Side-chain edits at the interface of an antibody Fv and a bacterial DNA-binding protein

The target was a bacterial DNA-binding protein, or one domain of it: MNNLPTQYLTKKQAIEKYPFLSENMLKNLLFKNIGFFRDKVVKKIGRRIILDEVALLLFLSESNKKERMNGTS

The starting binder was an antibody Fv: VH: QVQLQQSGADLVRPGASVKLSCTASGFTYTFVFTHWVKQRPEQGLEWIGRIWFGDGDTKYAPKFQDKATLTADTSSNTAYLQLSSLTSEDTAVYYCGRGLTLSSWGQGTTLTVSS VL: DIVMTQSQKLMSTSVGDRVSITCKASQIVYQLLAWYQQKPGQSPKPLIYLATIRSTGVPDRFTGSGSGTDFTLTINNVQSDDLADYFCLQMFGHPKTFGAGTKLELK

The predicted pose of the binder on its target:
Amino acid sequence: MNNLPTQYLTKKQAIEKYPFLSENMLKNLLFKNIGFFRDKVVKKIGRRIILDEVALLLFLSESNKKERMNGTS
Amino acid sequence: QVQLQQSGADLVRPGASVKLSCTASGFTYTFVFTHWVKQRPEQGLEWIGRIWFGDGDTKYAPKFQDKATLTADTSSNTAYLQLSSLTSEDTAVYYCGRGLTLSSWGQGTTLTVSS
Amino acid sequence: DIVMTQSQKLMSTSVGDRVSITCKASQIVYQLLAWYQQKPGQSPKPLIYLATIRSTGVPDRFTGSGSGTDFTLTINNVQSDDLADYFCLQMFGHPKTFGAGTKLELK
């Protein structure tokens, strides 16, 4: 298990920080919950959607493979 | 593990175009980056560009912007690299890779451009 | 472009040694750094991603460290199977760029 320190970002902050992200990518990942994206990456504080930075990078790196195999369920 | 199978070696003439393919097995969703990388002997690895399968968004390294075209067919899990106006400088091994961190690599396709 | 510098082109070592291969980015790349091993005639093999996380199947004698601009791949207890070229890759900036590589060979 990795122990990288993480921070929490709004969608706007994530897109501003990481040039490889786009608003459309995040909207699709969130709306469709592809690969359980909301469960793995989203931290909600009240009504706000907050992204776990390390979890986002891990998700995009295909490191959480147990949920990625053929999009089970 | 995702396995990436690339199209076979190709021998082409200068001035022609070629389209290389990269097909993933064991993967059913299209929320992945697919990258292409060029390797020439003694010249190391050069990133060509990437495509996001989700919406087809592409980014290219500036030196490949007029050389390479990336496309994808999500129904077949296949990415394509088209190289145009081939010269001897395009002779290389071309790799595809998947994920933000290139966590899976294809076996490579050798392209030889010769008169 | 972000230049990735591997200052050691060639490193000679012995089986059982500890070696450290360095990679320096010309601009901040945060943790978006990966290490790859390549042997002649083969595609690159992932070793480390996000600077410090071992790829699946990579022995724990391979460790990655650093963040920002200065990164190190450390190989403890070098085995003969570890003799290869090692490349870093930054995946933060555009375009993505590789280091020129470090060849590890036996003394």

Numbering is sequential along each chain. Binder residues are marked heavy or light, and all others belong to the target. Structures were computed, and every outcome is a prediction from a modeled interface score rather than a measurement.

The site combined a target loop bearing Tyr18, Pro19 and Phe20 with the helical residues Met25, Leu57, Leu58 and Leu60. Ile34 and the polar Ser61 and Glu62 extended this largely hydrophobic surface. The starting design served as the current lead.

Trial 1 combined heavy G26Y, R98H and S103R with light I53N, and predicted affinity fell. Heavy Arg103 traded a hydrogen bond to the Ser61 backbone for a salt bridge with Glu62, while light Asn53 lost the isoleucine's contacts with Asn2 and Leu4. The other edited positions hardly reached the target. The new charge pair may not have repaid these losses.

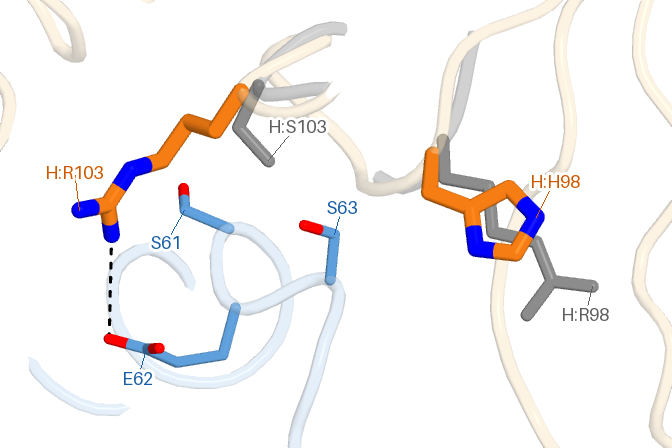
Heavy S103R and R98H with target Ser61, Glu62 and Ser63, showing old side chains in gray, new ones in orange and target residues in blue. Only one of the repeated predictions is pictured each time, with dashes for its possible hydrogen bonds; the description keeps to bonds found in a majority of the models.

Trial 2, heavy T101N with light F92Y, left predicted affinity about the same. Heavy Asn101 added a hydrogen bond to Ser61, and light Tyr92 bonded to the Lys17 backbone while staying against Tyr18 and Pro19. Such bonds replace bonds to water, which may explain the small net effect.

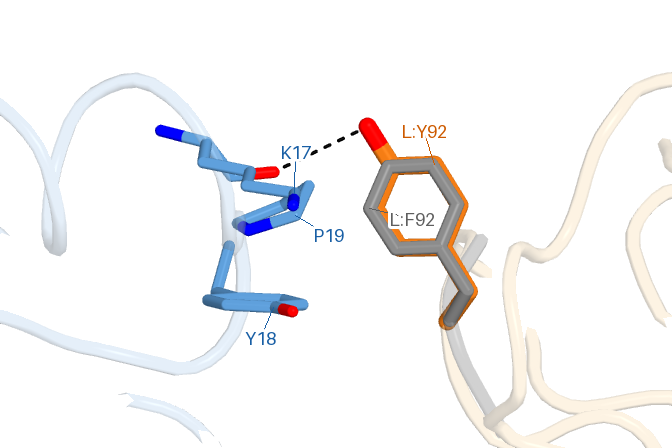
Light F92Y with target Lys17, Tyr18 and Pro19.

In trial 3, heavy G54F and light H94Y increased predicted affinity. Neither original residue had steadily engaged the target. Now heavy Phe54 lay against Asn28 and Lys32, and light Tyr94 against Phe20, although heavy Phe33 lost Phe20 and light Ile53 lost Leu4. The rings probably buried additional surface, but their contributions were not separated. Both edits were carried forward.

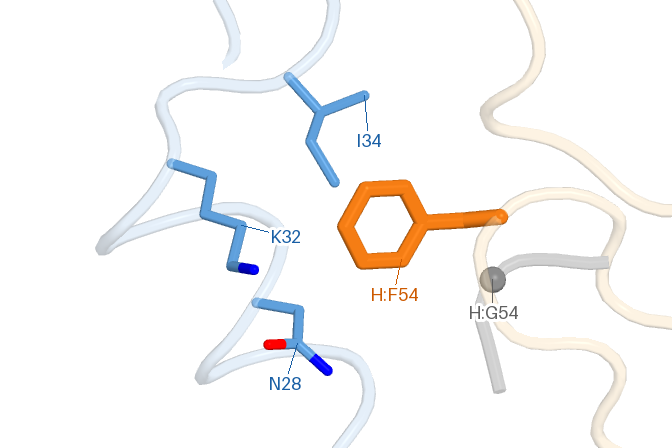
Heavy G54F with target Asn28, Lys32 and Ile34.

Trial 4 introduced light L32N and F92V, and predicted affinity fell sharply. Light Leu32 had spanned Tyr18, Phe20 and Leu57, whereas asparagine reached only Leu57. Light Val92 still met Tyr18 and Pro19. Placing a polar amide at an aromatic patch therefore seemed the likelier cause.

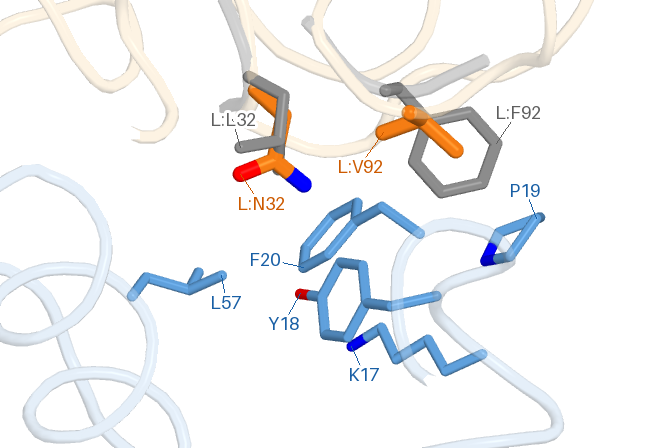
Light F92V and L32N with target Tyr18, Pro19, Phe20 and Leu57.

With heavy F27W and F31Y in trial 5, predicted affinity was essentially unchanged. Heavy position 27 exchanged Arg68 for Asn64, Lys65 and Lys66, and heavy Tyr31 reached Leu29 and Lys32 as well as Ile34. Wider contact, much of it with flexible polar side chains, apparently added little.

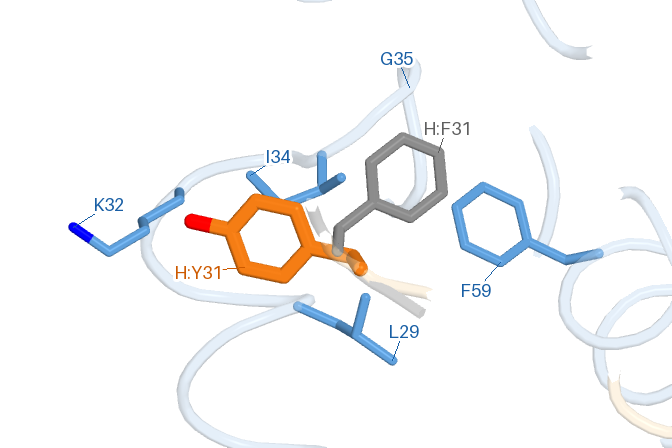
Heavy F31Y with target Leu29, Lys32 and Ile34.

Trial 6, heavy V32P with light L32S, was far inferior by the score. Heavy Val32 had touched Glu62 and light Leu32 had covered Tyr18, Phe20 and Leu57, but the variant could not be placed reliably, so its contacts were unknown. Proline may have distorted its loop, and serine offers little of leucine's hydrophobic bulk.

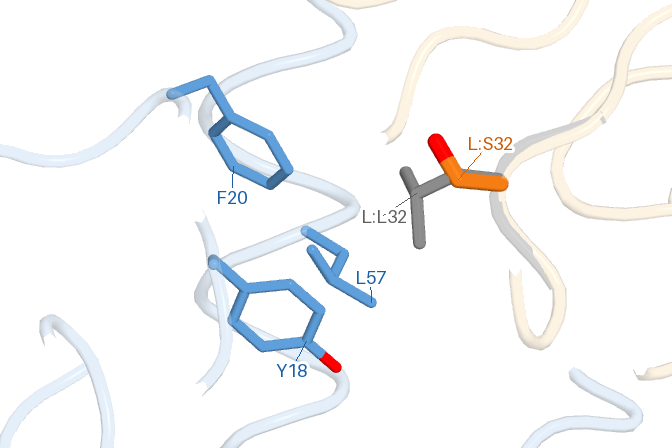
Light L32S, laid onto the earlier design's pose, with target Tyr18, Phe20 and Leu57.

Trial 7 made heavy Y29K, F54Y, T101Y and S103Y, and predicted affinity decreased. Heavy Lys29 gave up Arg68 but bonded to the Glu62 backbone, heavy Tyr54 added a hydrogen bond to Lys32, and heavy Tyr101 stayed on Ser61. Meanwhile, heavy position 103 lost its bond to the Ser61 backbone and heavy Trp52 left Leu60. These losses at the helix end may have outweighed the gains.

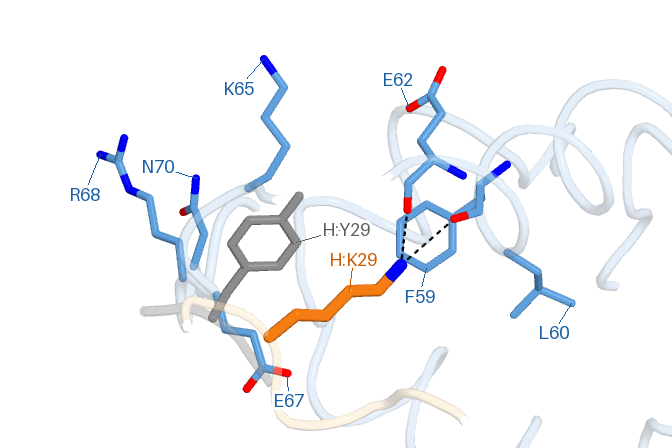
Heavy Y29K with target Glu62, Glu67 and Arg68.

Heavy F54I, G99L and L100Q joined light Y49F in trial 8, giving a large decrease in predicted affinity. Heavy Leu100 had rested on Phe20 and Leu60, with a main-chain hydrogen bond to the latter. Glutamine instead met Leu58 and Glu62 in a different pose. Heavy Ile54 moved to Phe36, heavy Leu99 only grazed Glu62, and light Phe49 lacked the tyrosine's bond to Ser63. Losing the leucine anchor plausibly contributed, though the rearrangement obscured individual effects.

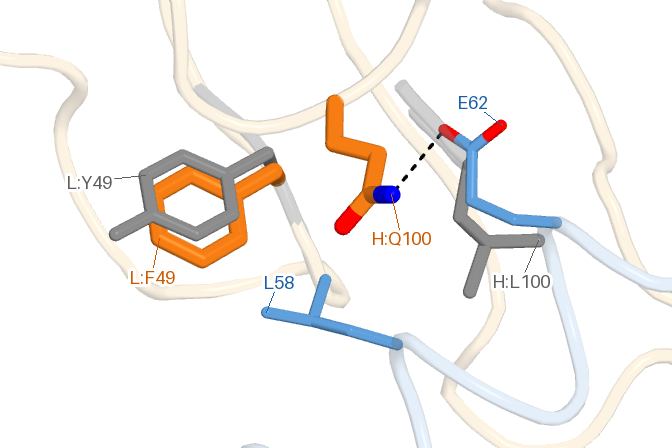
Heavy L100Q and light Y49F with target Leu58 and Glu62, the old binder laid onto the new pose.

Trial 9 comprised heavy F27Y, F33I and T101N with light K96Y; predicted affinity fell steeply. As the pose shifted, heavy position 33 lost Met25, heavy position 27 lost Arg68, and heavy Asn101 scarcely reached Ser61. Light position 96 remained marginal. Since heavy T101N had been tolerated earlier, removal of the ring beside Met25 was a more plausible cause.

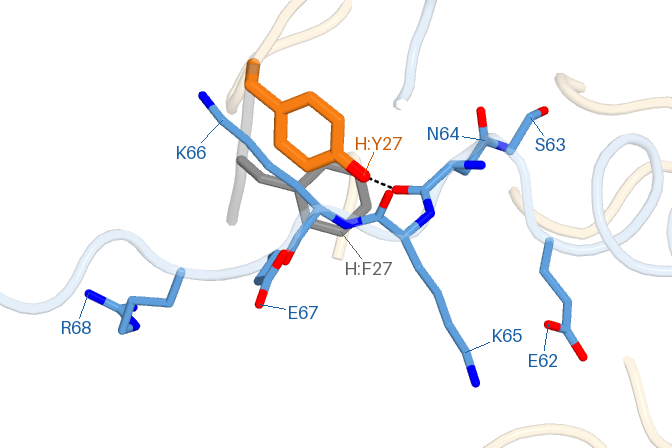
Heavy F27Y with target residues Glu62 through Arg68.

In trial 10, heavy S103K and light F92M made no appreciable difference to predicted affinity. Heavy Lys103 replaced the bond to the Ser61 backbone with a salt bridge to Glu62, apparently an even exchange. Light Met92, flexible and nonpolar, preserved the contacts with Tyr18 and Pro19.

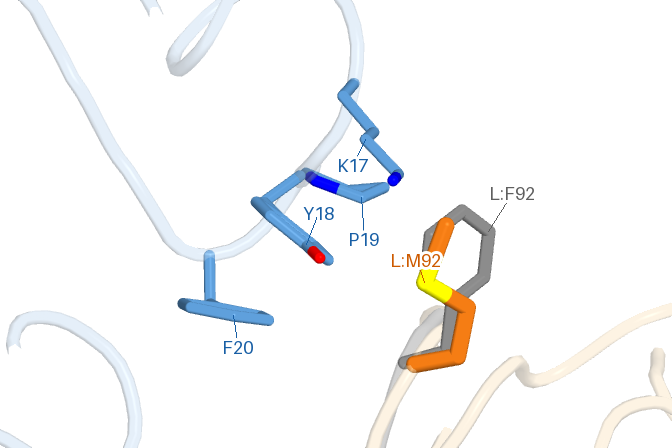
Light F92M with target Lys17, Tyr18, Pro19 and Phe20.

Trial 11 paired heavy F54L with light Y94D, and predicted affinity held roughly steady. Heavy Leu54 kept Asn28 and exchanged Lys32 for Ile34. Light Asp94 lost Phe20, but heavy Phe33 regained it, and heavy Lys59 bonded to the Pro19 backbone. Neighboring residues thus appeared to compensate.

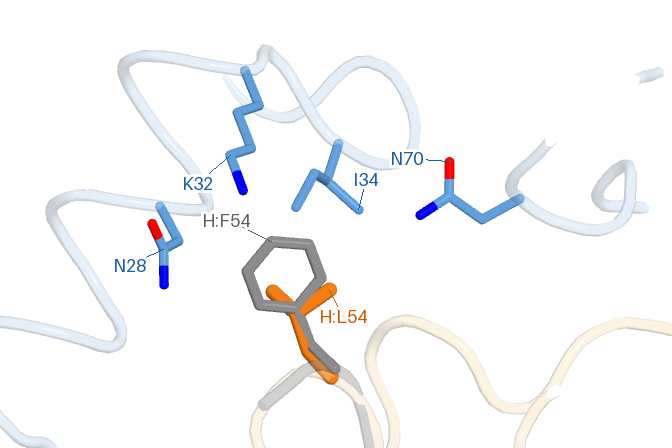
Heavy F54L with target Asn28, Lys32 and Ile34.

Trial 12 combined heavy F31Y, W52V and T101S with light F92Y, and predicted affinity rose. Heavy Ser101 gained a hydrogen bond to Ser61, and light Tyr92 one to the Lys17 backbone. Heavy Tyr31 left Ile34, and heavy Val52 only brushed Met25, where tryptophan had covered Met25 and Leu60. The pose shifted, bringing heavy Val32 onto Leu60 and heavy Phe54 onto Leu29. Removing the bulky indole may have let the loops settle closer, although no variant isolated it. All four edits entered the current lead.

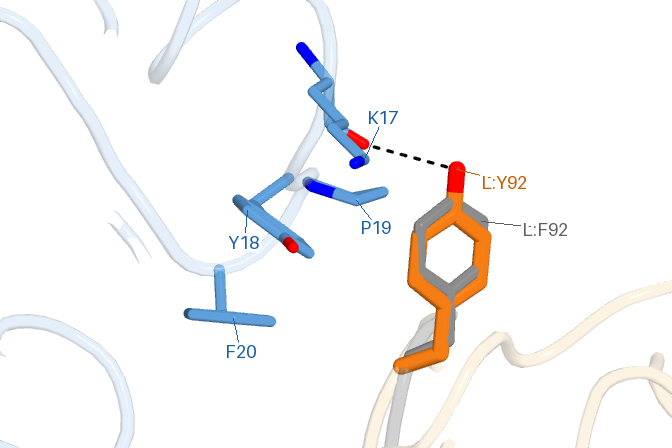
Light F92Y with target Lys17, Tyr18, Pro19 and Phe20.

Trial 13, comprising heavy F33L, F54Y and S101T with light Y92I, was markedly inferior by the score. Heavy Leu33 lost the ring's contacts with Phe20 and Met25, and heavy Tyr54 kept Asn28 and Ile34 but not Met25 or Leu29. Heavy Thr101 and light Ile92 remained in contact without their predecessors' hydrogen bonds. Both nonpolar and polar losses probably mattered.

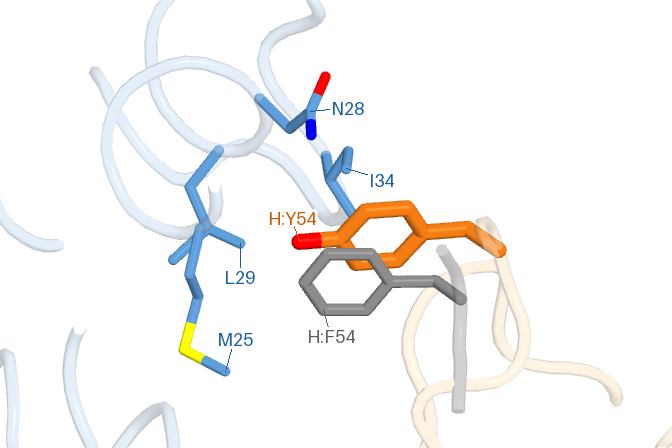
Heavy F54Y with target Met25, Asn28, Leu29 and Ile34.

After heavy F53A and light I53V in trial 14, predicted affinity stayed about level. Heavy position 53 had no stable contact with either side chain, suggesting that its ring was dispensable. Light position 53 exchanged a glancing contact with Leu58 for contact with Lys65, without evident benefit.

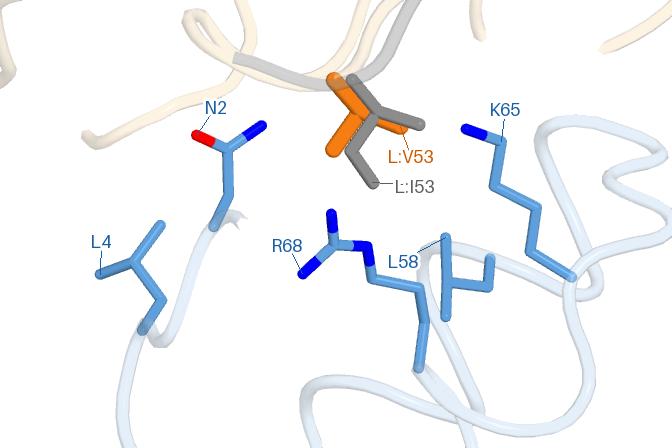
Light I53V with target Leu4, Leu58 and Lys65.

Trial 15 introduced heavy G99N and S103T, with little change in predicted affinity. Heavy Thr103, which retains a hydroxyl, kept the bond to the Ser61 backbone. Where glycine had only skimmed Leu60, heavy Asn99 met Ser61 and bonded to Ser63. The contacts did not explain why this brought no gain.

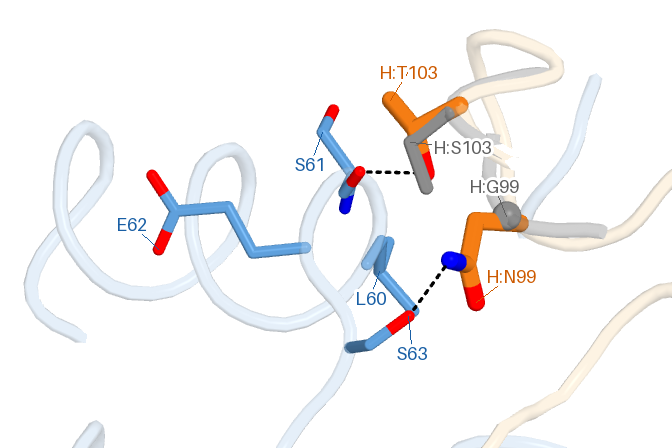
Heavy G99N and S103T with target Leu60, Ser61, Glu62 and Ser63.

In trial 16, heavy F33L, F54W and L100H with light L50I greatly decreased predicted affinity. Heavy Leu33 disengaged from Phe20 and Met25, and heavy Trp54 reached only Asn28 and Lys32. Heavy His100 stayed against Phe20 and Leu60 but lost the main-chain bond. Light Ile50 added Leu4 and Ser61, and heavy Tyr31 picked up Met25 and Leu29, apparently too little to offset the disrupted center.

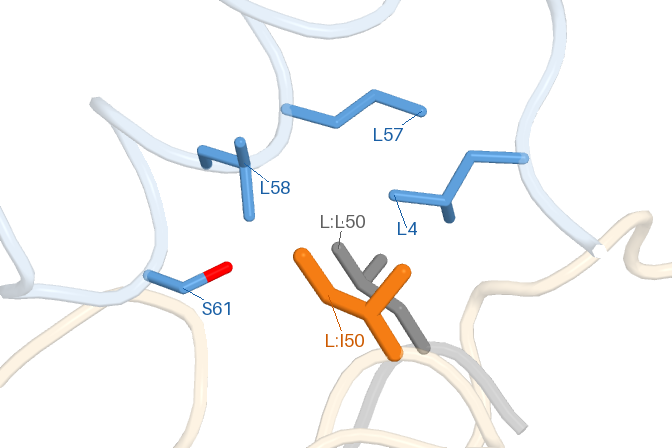
Light L50I with target Leu4, Leu57, Leu58 and Ser61.

The best design came from trial 12 and was far superior to the start by the score. It carried heavy F31Y, W52V, G54F and T101S with light F92Y and H94Y, and its interface was modeled with confidence.

Its sequence was: VH: QVQLQQSGADLVRPGASVKLSCTASGFTYTYVFTHWVKQRPEQGLEWIGRIVFFDGDTKYAPKFQDKATLTADTSSNTAYLQLSSLTSEDTAVYYCGRGLSLSSWGQGTTLTVSS VL: DIVMTQSQKLMSTSVGDRVSITCKASQIVYQLLAWYQQKPGQSPKPLIYLATIRSTGVPDRFTGSGSGTDFTLTINNVQSDDLADYFCLQMYGYPKTFGAGTKLELK

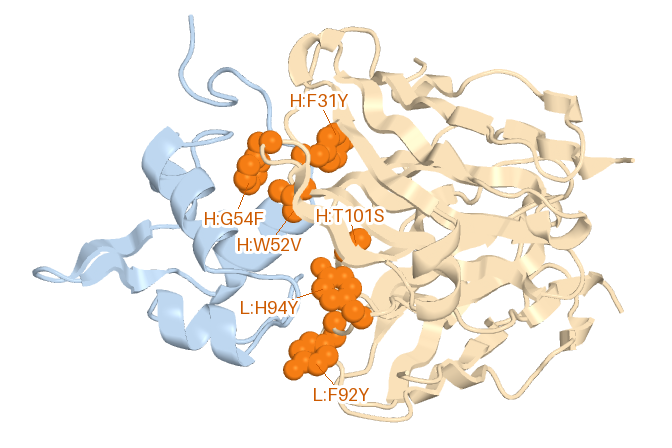
The whole final complex, with the target in pale blue, the binder in pale orange and side chains that differ from the start as orange spheres.

Overall, the predictions favored hydrophobic cover of the target's Tyr18, Phe20, Met25 and Leu60, supplied by an aromatic ring at heavy Phe33 and aliphatic side chains at light Leu32 and heavy Leu100, the latter with its main-chain bond intact. Every variant replacing one of these fared much worse, although always alongside other edits. Heavy position 54 suited phenylalanine near Asn28 and Leu29, with leucine tolerated in an earlier lead.

Around that center, the favored design placed small hydroxyl side chains at heavy positions 101 and 103 to bond with Ser61, tyrosines at light positions 92 and 94 along Lys17 to Phe20, and a compact valine at heavy position 52. The predictions argued against polar replacements for the central leucines and against removing the ring of heavy Phe33. Extra hydrogen bonds, salt bridges to Glu62 or broader peripheral contact did not reliably raise predicted affinity.